# Side-chain substitutions in a nanobody against cytochrome c oxidase assembly factor 6

The target is the cytochrome c oxidase assembly factor 6 homolog from Myxinidae.

Target sequence: MSAPSAADRRRCWDARDSLWVCMDENPGSLSVCAQQRSRYEEICPNTWVRYFDRRREYLKYKAKLETEGFLPGTTFQVS

Starting nanobody, numbered sequentially rather than by an antibody scheme: QVQLVESGGGLVQAGGSLRLSCVVSGSISSSNAMGWYRQAPGKQRELVAAIVGGIFTEYVDSVKGRFTISKDNAKKTVYLQMNSLKPEDTADYFCNLIDLEDVDSEVWGQGTQVTVSS

The two are predicted to dock like this:
Amino acid sequence: MSAPSAADRRRCWDARDSLWVCMDENPGSLSVCAQQRSRYEEICPNTWVRYFDRRREYLKYKAKLETEGFLPGTTFQVS
Amino acid sequence: QVQLVESGGGLVQAGGSLRLSCVVSGSISSSNAMGWYRQAPGKQRELVAAIVGGIFTEYVDSVKGRFTISKDNAKKTVYLQMNSLKPEDTADYFCNLIDLEDVDSEVWGQGTQVTVSS
């Protein structure tokens, strides 16, 4: 596999963002975003999909902590 | 600015081993994808191994079981352990870094040559 071009990276990130927007607008409705999910998995490298999925879960967890004011000394990191 | 410096290349007989190092200087986030690519004469640069977010790894099929990518966060260094080297592994090997929070962030090292003689 050749090195991904800047265009390939933009396509992947755009697909990720499209999925994330869909999920934000349709919480708990996985089937509504199935097409976006399929496109994201097709376009992005698998390791990036695994990373971004984990990243999204971390960001949701972090947002919950900031709202509820819990977990001084968290074990999660954001760059 | 981020810079990548590769080392560890050289001449080795088939069946031998080498360990490549890529030291990152400058400020980097932990949210990065780093990898090793190689380019043989007359060929396109190809992925050899990648480590994403410090934990998810990928290898081209021709090196699976022979090469291992690893990361030492304290030393800001990514390694490629290359075992059971073959003449077809001969190439310039380049380190690559992408910040997963910045689509335009790609950085390449200047490369280190690996030559495997029969």
């Amino acid at each position: 596999m050749s090195a991904p071009s800047a265009a390939d990276r933009r396509r992947c990130w755009d697909a990720r963002d499209s999925l994330w927007v869909c999920m934000d607008e349709n919480p708990g409705s996985l089937s509504v975003c199935a097409q976006q999910r399929s496109r994201y998995e097709e376009i992005c490298p698998n390791t990036w999909v695994r990373y971004f999925d984990r990243r999204r879960e971390y960001l949701k967890y972090k947002a919950k902590l900031e709202t509820e004011g819990f977990l001084p000394g968290t074990t999660f990191q954001v760059s | 600015q981020v810079q990548l410096v590769e080392s560890g290349g050289g001449l080795v007989q088939a069946g031998g081993s080498l360990r490549l190092s890529c030291v990152v200087s400058g400020s980097i986030s932990s949210s990065n994808a780093m990898g090793w690519y190689r380019q043989a004469p007359g060929k396109q640069r190809e992925l050899v191994a990648a480590i994403v977010g410090g934990i998810f790894t990928e290898y081209v099929d021709s090196v699976k079981g022979r090469f291992t990518i690893s990361k030492d966060n304290a030393k800001k260094t990514v390694y490629l352990q290359m075992n059971s080297l073959k003449p077809e592994d001969t190439a310039d090997y380049f380190c690559n870094l992408i910040d997963l929070e910045d689509v335009d962030s790609e950085v390449w090292g200047q490369g280190t040559q690996v030559t495997v003689s029969s």

All structures and binding outcomes here are computed predictions, not measurements.

1. The substitution S30→G removes a small polar side chain from the binder's CDR1, where it has no lasting contact with the target. Introducing it is predicted to leave binding about the same as in the starting design, which remains the reference. G30 makes no steady contact either, so the serine hydroxyl probably contributes little to recognition.

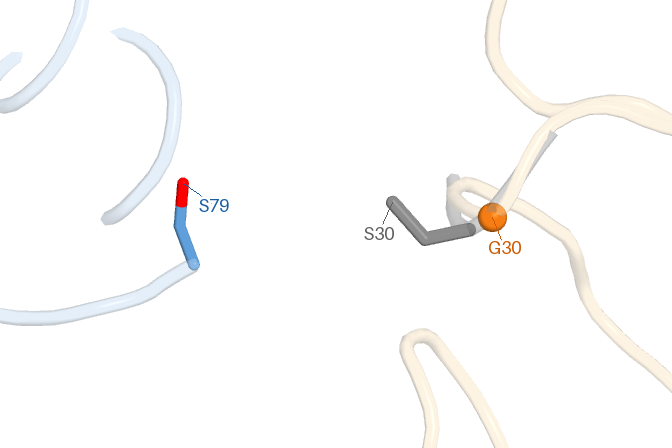
Binder S30→G is shown with target S79, with the old side chain in gray, the new residue in orange and the target in blue. These views use one predicted model apiece and draw its polar contacts as dashes; the description keeps to bonds found in a majority of the models.

2. This variant combines A33→P in CDR1 with L100→F in CDR3. Binder A33 rests against target W48, and L100 lies against the target's aromatic cluster of W48, Y51 and F52. Compared with the reference, the pair produces looser predicted binding and is dropped. No reliable bound arrangement emerges. Proline may strain the backbone, or phenylalanine may crowd the cluster, but the two effects cannot be separated.

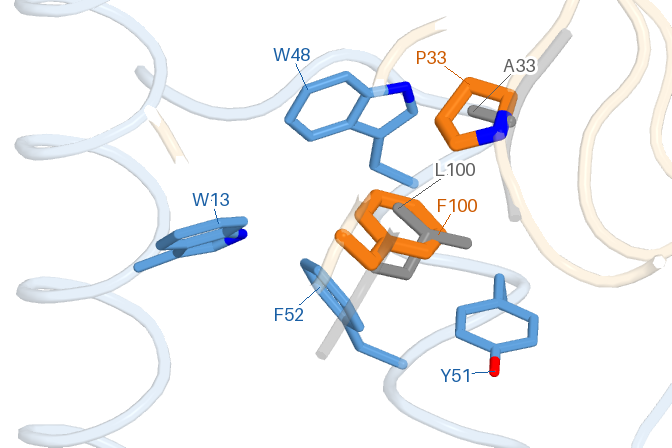
Binder L100→F and A33→P are shown with target W13, W48, Y51 and F52.

3. F56→E puts an acid in place of a CDR2 ring that lies along a target helix, touching T47, R50, Y51 and R54. Here is what the substitution does to this binder: it lowers predicted affinity, and F56 stays. E56 still touches target T47 and forms salt bridges with R50 and R54, but it loses Y51. Broad aromatic packing seems to be worth more here than charge pairing, perhaps because charged groups must give up favorable interactions with water in order to meet.

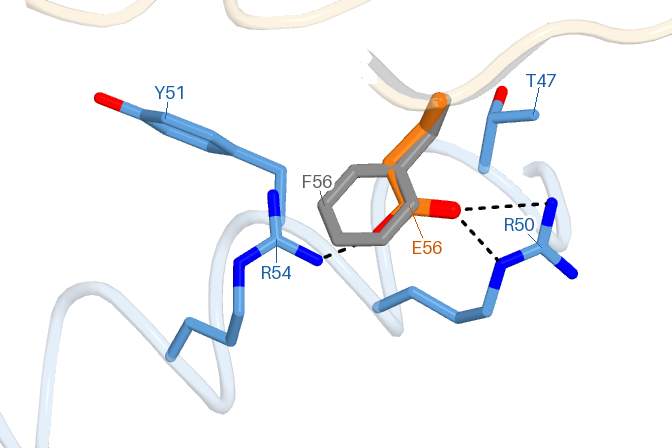
Binder F56→E is shown with target T47, R50, Y51 and R54.

4. E101→K reverses the charge of a CDR3 residue that forms a salt bridge with target R55. With this substitution, the modelled binder appears to hold the target about as tightly, and the reference is unchanged. K101 places a positive charge near target R55, while binder L100 gains a contact with target W13. The added packing may offset the expected repulsion, though the contacts do not settle the matter.

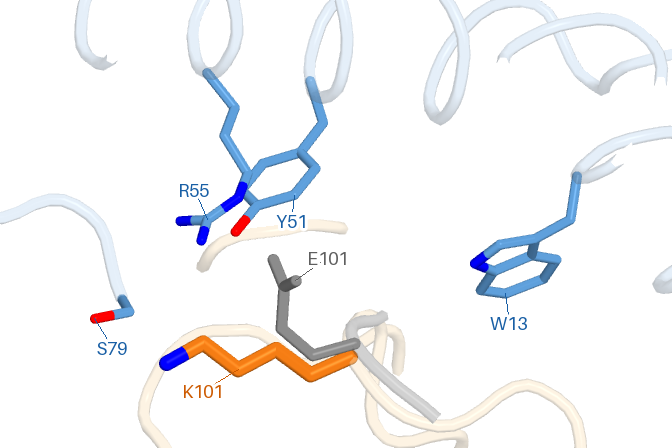
Binder E101→K is shown with target W13, Y51, R55 and S79.

5. I98→D replaces a hydrophobic CDR3 side chain that sits against target R9 and W48. Introducing it is expected to lower binding, so it is not kept. The variant cannot be placed on the target with confidence. Although an arginine is nearby, the short, charged aspartate is probably a poor partner for the tryptophan ring and the hydrocarbon part of the arginine side chain.

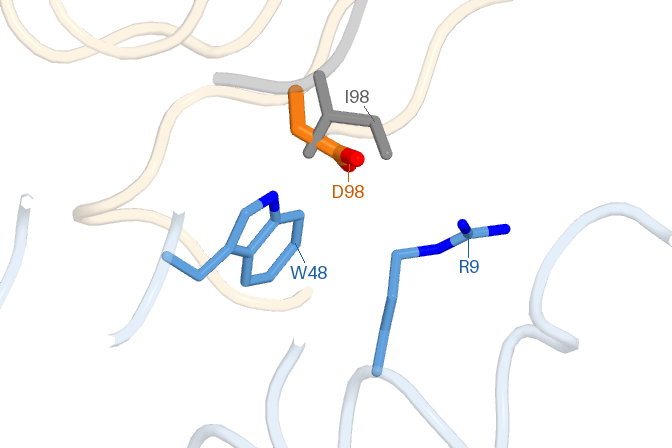
Binder I98→D is shown with target R9 and W48.

6. F56→S and D104→E are made together. Binder F56 covers target T47, R50, Y51 and R54, while D104 in CDR3 pairs with the charge of target R10. Relative to the reference, they produce looser computed binding, and neither is retained. The new contacts are uncertain. Loss of the ring is a plausible cause, given variant 3, but the longer acid at position 104 may also contribute.

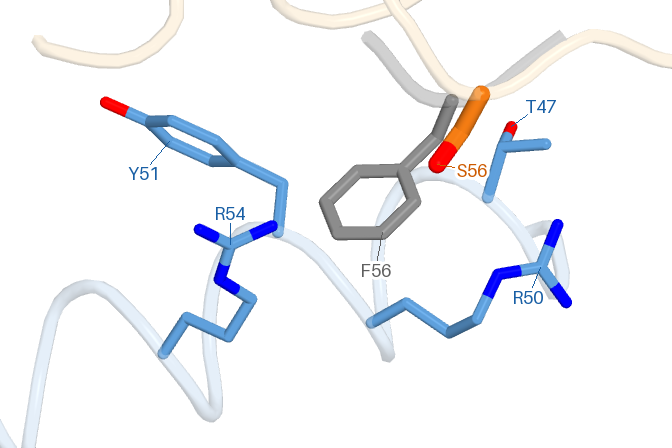
Binder F56→S is shown with target T47, R50, Y51 and R54.

7. D104→W exchanges the binder's salt-bridge partner for target R10 for a large, neutral ring system. Its predicted effect is this: affinity falls steeply, and D104 stays. No dependable complex is obtained. Tryptophan cannot balance the arginine's charge, and its bulk may also disturb the shape of CDR3, which carries much of the interface.

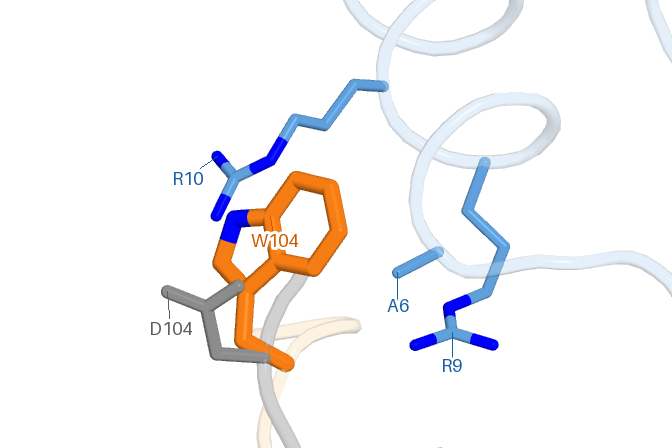
Binder D104→W, laid onto the reference pose, is shown with target A6, R9 and R10.

8. V52→A trims a branched CDR2 side chain that touches target T47, W48 and Y51. With this substitution, the binder is predicted to bind more tightly, and the variant becomes the reference. A52 touches only target T47. Elsewhere, binder T57 gains a backbone hydrogen bond to target R50, while binder S31 loses its hydrogen bond to target Y51 and binder Y37 loses contact with target P4. The contacts alone do not explain the gain, but a smaller residue may let CDR2 settle more comfortably against the helix.

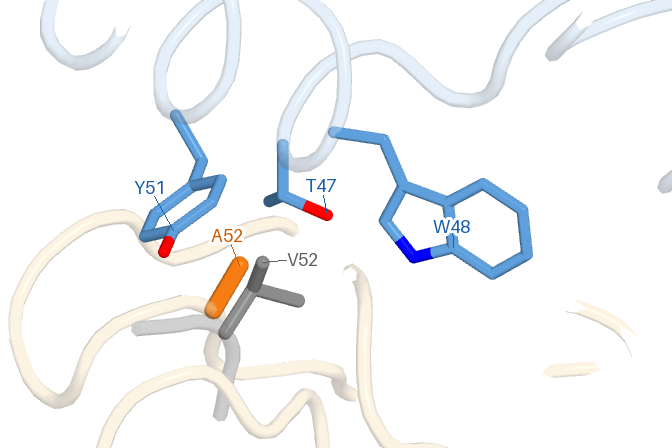
Binder V52→A is shown with target T47, W48 and Y51.

9. F56→W and I98→Y enlarge two binder residues, the first lying on target T47, R50, Y51 and R54, the second on target R9 and W48. Introducing both is predicted to raise binding greatly, and they join A52 in the new reference. W56 keeps the same partners, while Y98 adds target P4 to those of isoleucine. Two hydrogen bonds disappear, from binder Q44 to target S2 and from binder T57 to target R50. The broader aromatic surfaces probably fill the interface better, although neither substitution can be credited alone.

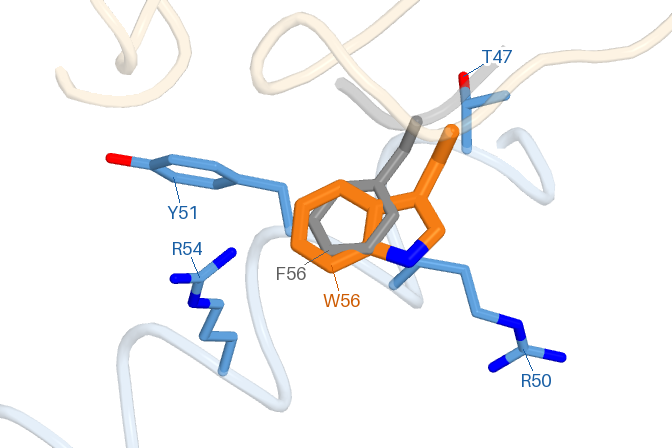
Binder F56→W is shown with target T47, R50, Y51 and R54.

10. E101→Q removes a charge while preserving side-chain size. In the current reference, binder E101 has a hydrogen bond to target Y51 as well as its salt bridge with R55. Against that reference, the substitution produces far looser predicted binding and is discarded. The bound geometry is unresolved. Loss of the salt bridge is an incomplete explanation, since lysine is tolerated in variant 4. The glutamate may matter more in the remodelled interface, where it serves two partners.

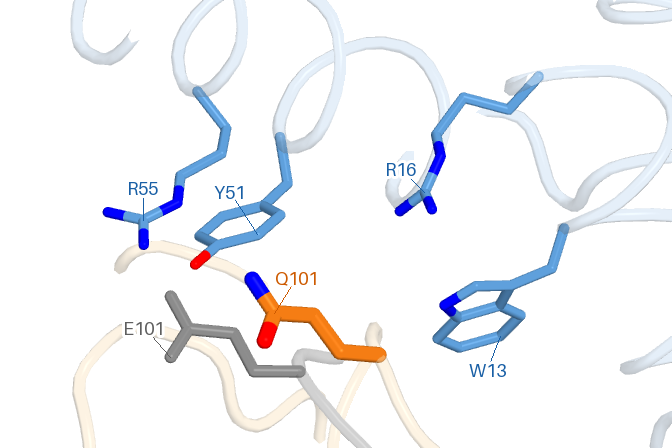
Binder E101→Q, laid onto the reference pose, is shown with target W13, R16, Y51 and R55.

11. W56→D is paired with D102→V. Binder W56 spans target T47, R50, Y51 and R54, whereas D102 in CDR3 only grazes target W13. Here is what the pair does: it sharply lowers computed affinity, and the reference stands. The prediction yields no trustworthy contacts. The result fits the earlier losses on removing the ring at position 56, but an effect of V102 cannot be excluded.

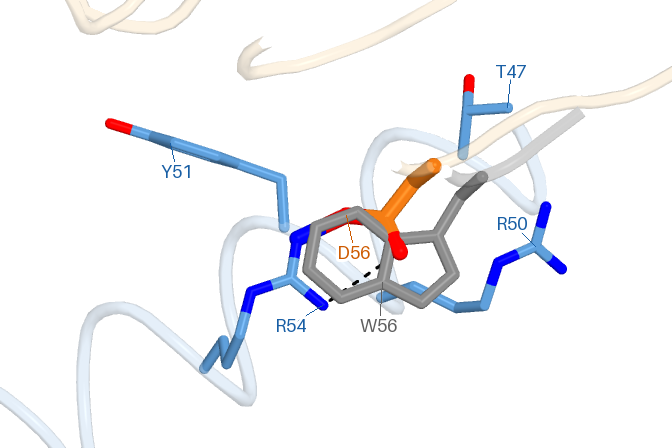
Binder W56→D is shown with target T47, R50, Y51 and R54.

12. L100→V shortens the binder side chain that nestles among target W48, Y51 and F52. With valine, the modelled binder appears to bind much less tightly, so leucine is kept. The variant finds no convincing position on the target. Valine is also hydrophobic, but it branches closer to the backbone and probably cannot reach as far into the aromatic cluster.

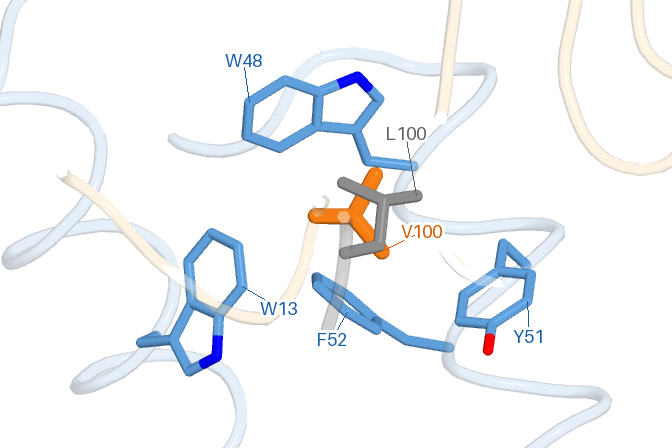
Binder L100→V, laid onto the reference pose, is shown with target W13, W48, Y51 and F52.

13. Y98→P replaces the binder ring that contacts target P4, R9 and W48. Introducing proline is expected to lower binding severely, and it is not adopted. Its contacts cannot be assigned reliably. Proline offers much less surface and lacks a backbone amide hydrogen, so it may both leave a gap and distort the base of CDR3.

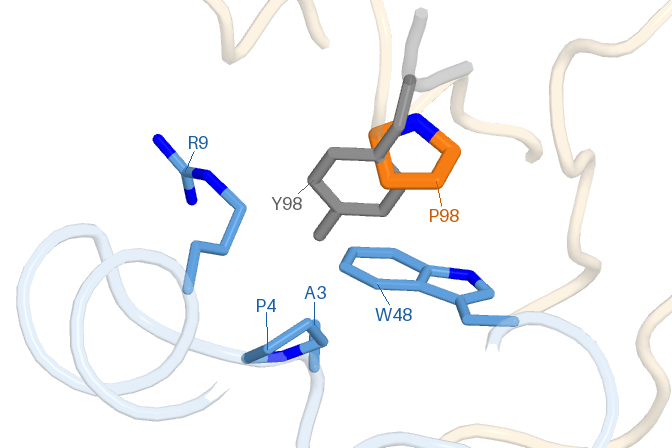
Binder Y98→P, laid onto the reference pose, is shown with target A3, P4, R9 and W48.

14. Y98→W puts a larger aromatic group where the binder's tyrosine meets target P4, R9 and W48. Compared with the reference, it produces far looser predicted binding, and Y98 remains. No well-defined complex results. Aromatic character alone is evidently insufficient: the site seems to accommodate isoleucine or tyrosine, while the wider indole may not fit.

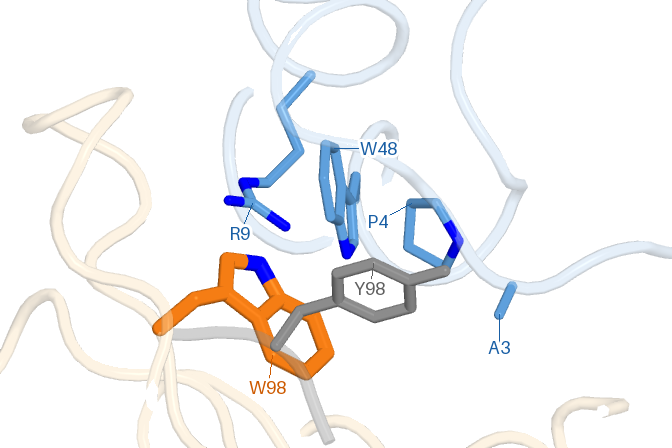
Binder Y98→W is shown with target A3, P4, R9 and W48.

15. V103→L adds one carbon to a CDR3 residue that touches target R9, R10 and W13 and makes a backbone hydrogen bond to R9. The computed effect is this: affinity drops greatly, and valine is retained. L103 keeps the same partners and the same hydrogen bond, so the contacts do not account for the loss. Valine's compact, branched shape may better support the conformation of the loop.

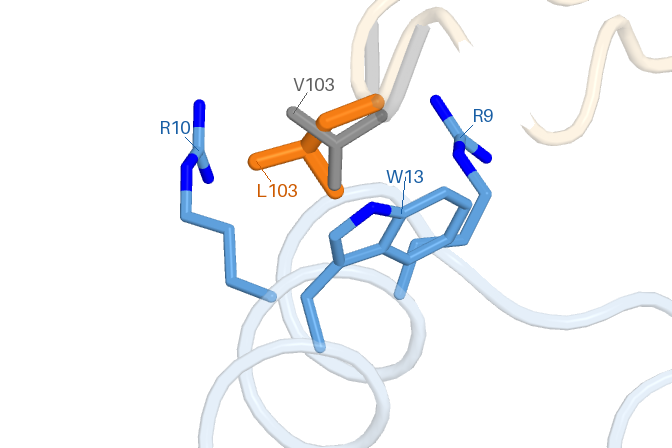
Binder V103→L is shown with target R9, R10 and W13.

16. E58→D shortens an acidic CDR2 side chain that leans on target N46. With this substitution, the binder is predicted to bind about as tightly, and the reference keeps E58. D58 forms a hydrogen bond to target N46 in place of the packing contact, which suggests an exchange of interactions of similar value.

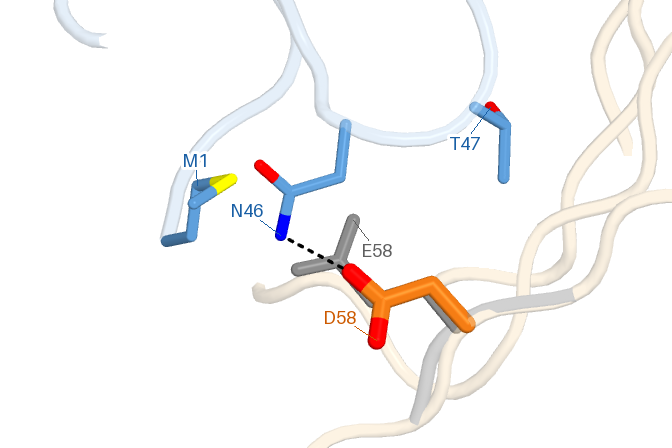
Binder E58→D is shown with target M1, N46 and T47.

The best design overall is variant 9, which carries V52→A, F56→W and I98→Y. Its interface is modelled with confidence, and its predicted binding is far stronger than that of the starting nanobody.

Final sequence: QVQLVESGGGLVQAGGSLRLSCVVSGSISSSNAMGWYRQAPGKQRELVAAIAGGIWTEYVDSVKGRFTISKDNAKKTVYLQMNSLKPEDTADYFCNLYDLEDVDSEVWGQGTQVTVSS

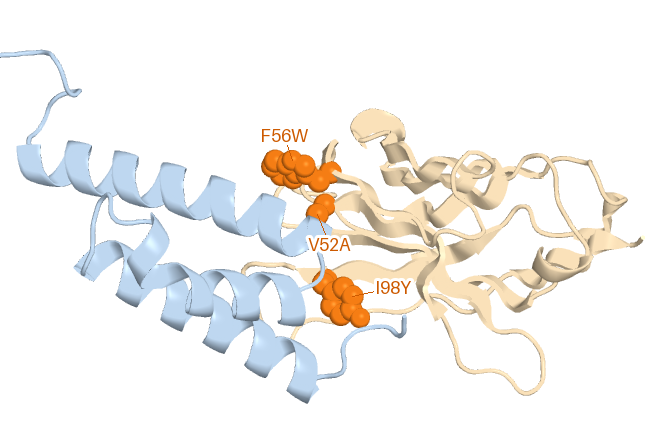
The whole final complex is shown with the target in pale blue, the binder in pale orange and the substituted side chains A52, W56 and Y98 as orange spheres.

The predictions favor a binder that covers the target's aromatic and arginine-rich helices with closely fitted, largely nonpolar side chains. In CDR2, this means an aromatic ring at position 56, across target T47, R50, Y51 and R54, with a small alanine at binder position 52. In CDR3, it means Y98 against target P4, R9 and W48, L100 in the target's aromatic cluster, and V103 against target R9, R10 and W13. The advantage of binder W56 and Y98 over the starting residues is seen only as a pair.

Around this core, the favored design pairs binder E101 with target R55 and binder E106 with target R9, while framework residues Y37, L47 and W108 meet the target's N-terminal stretch. Binder positions 30 and 58 tolerate the modest changes tried. The predictions argue against trading packing at binder position 56 or 98 for an acid merely because arginines are near. They also disfavor proline at 98, tryptophan at 98 or 104 and, in the final interface, glutamine at 101. At binder positions 100 and 103, even an exchange between leucine and valine carries a large predicted cost.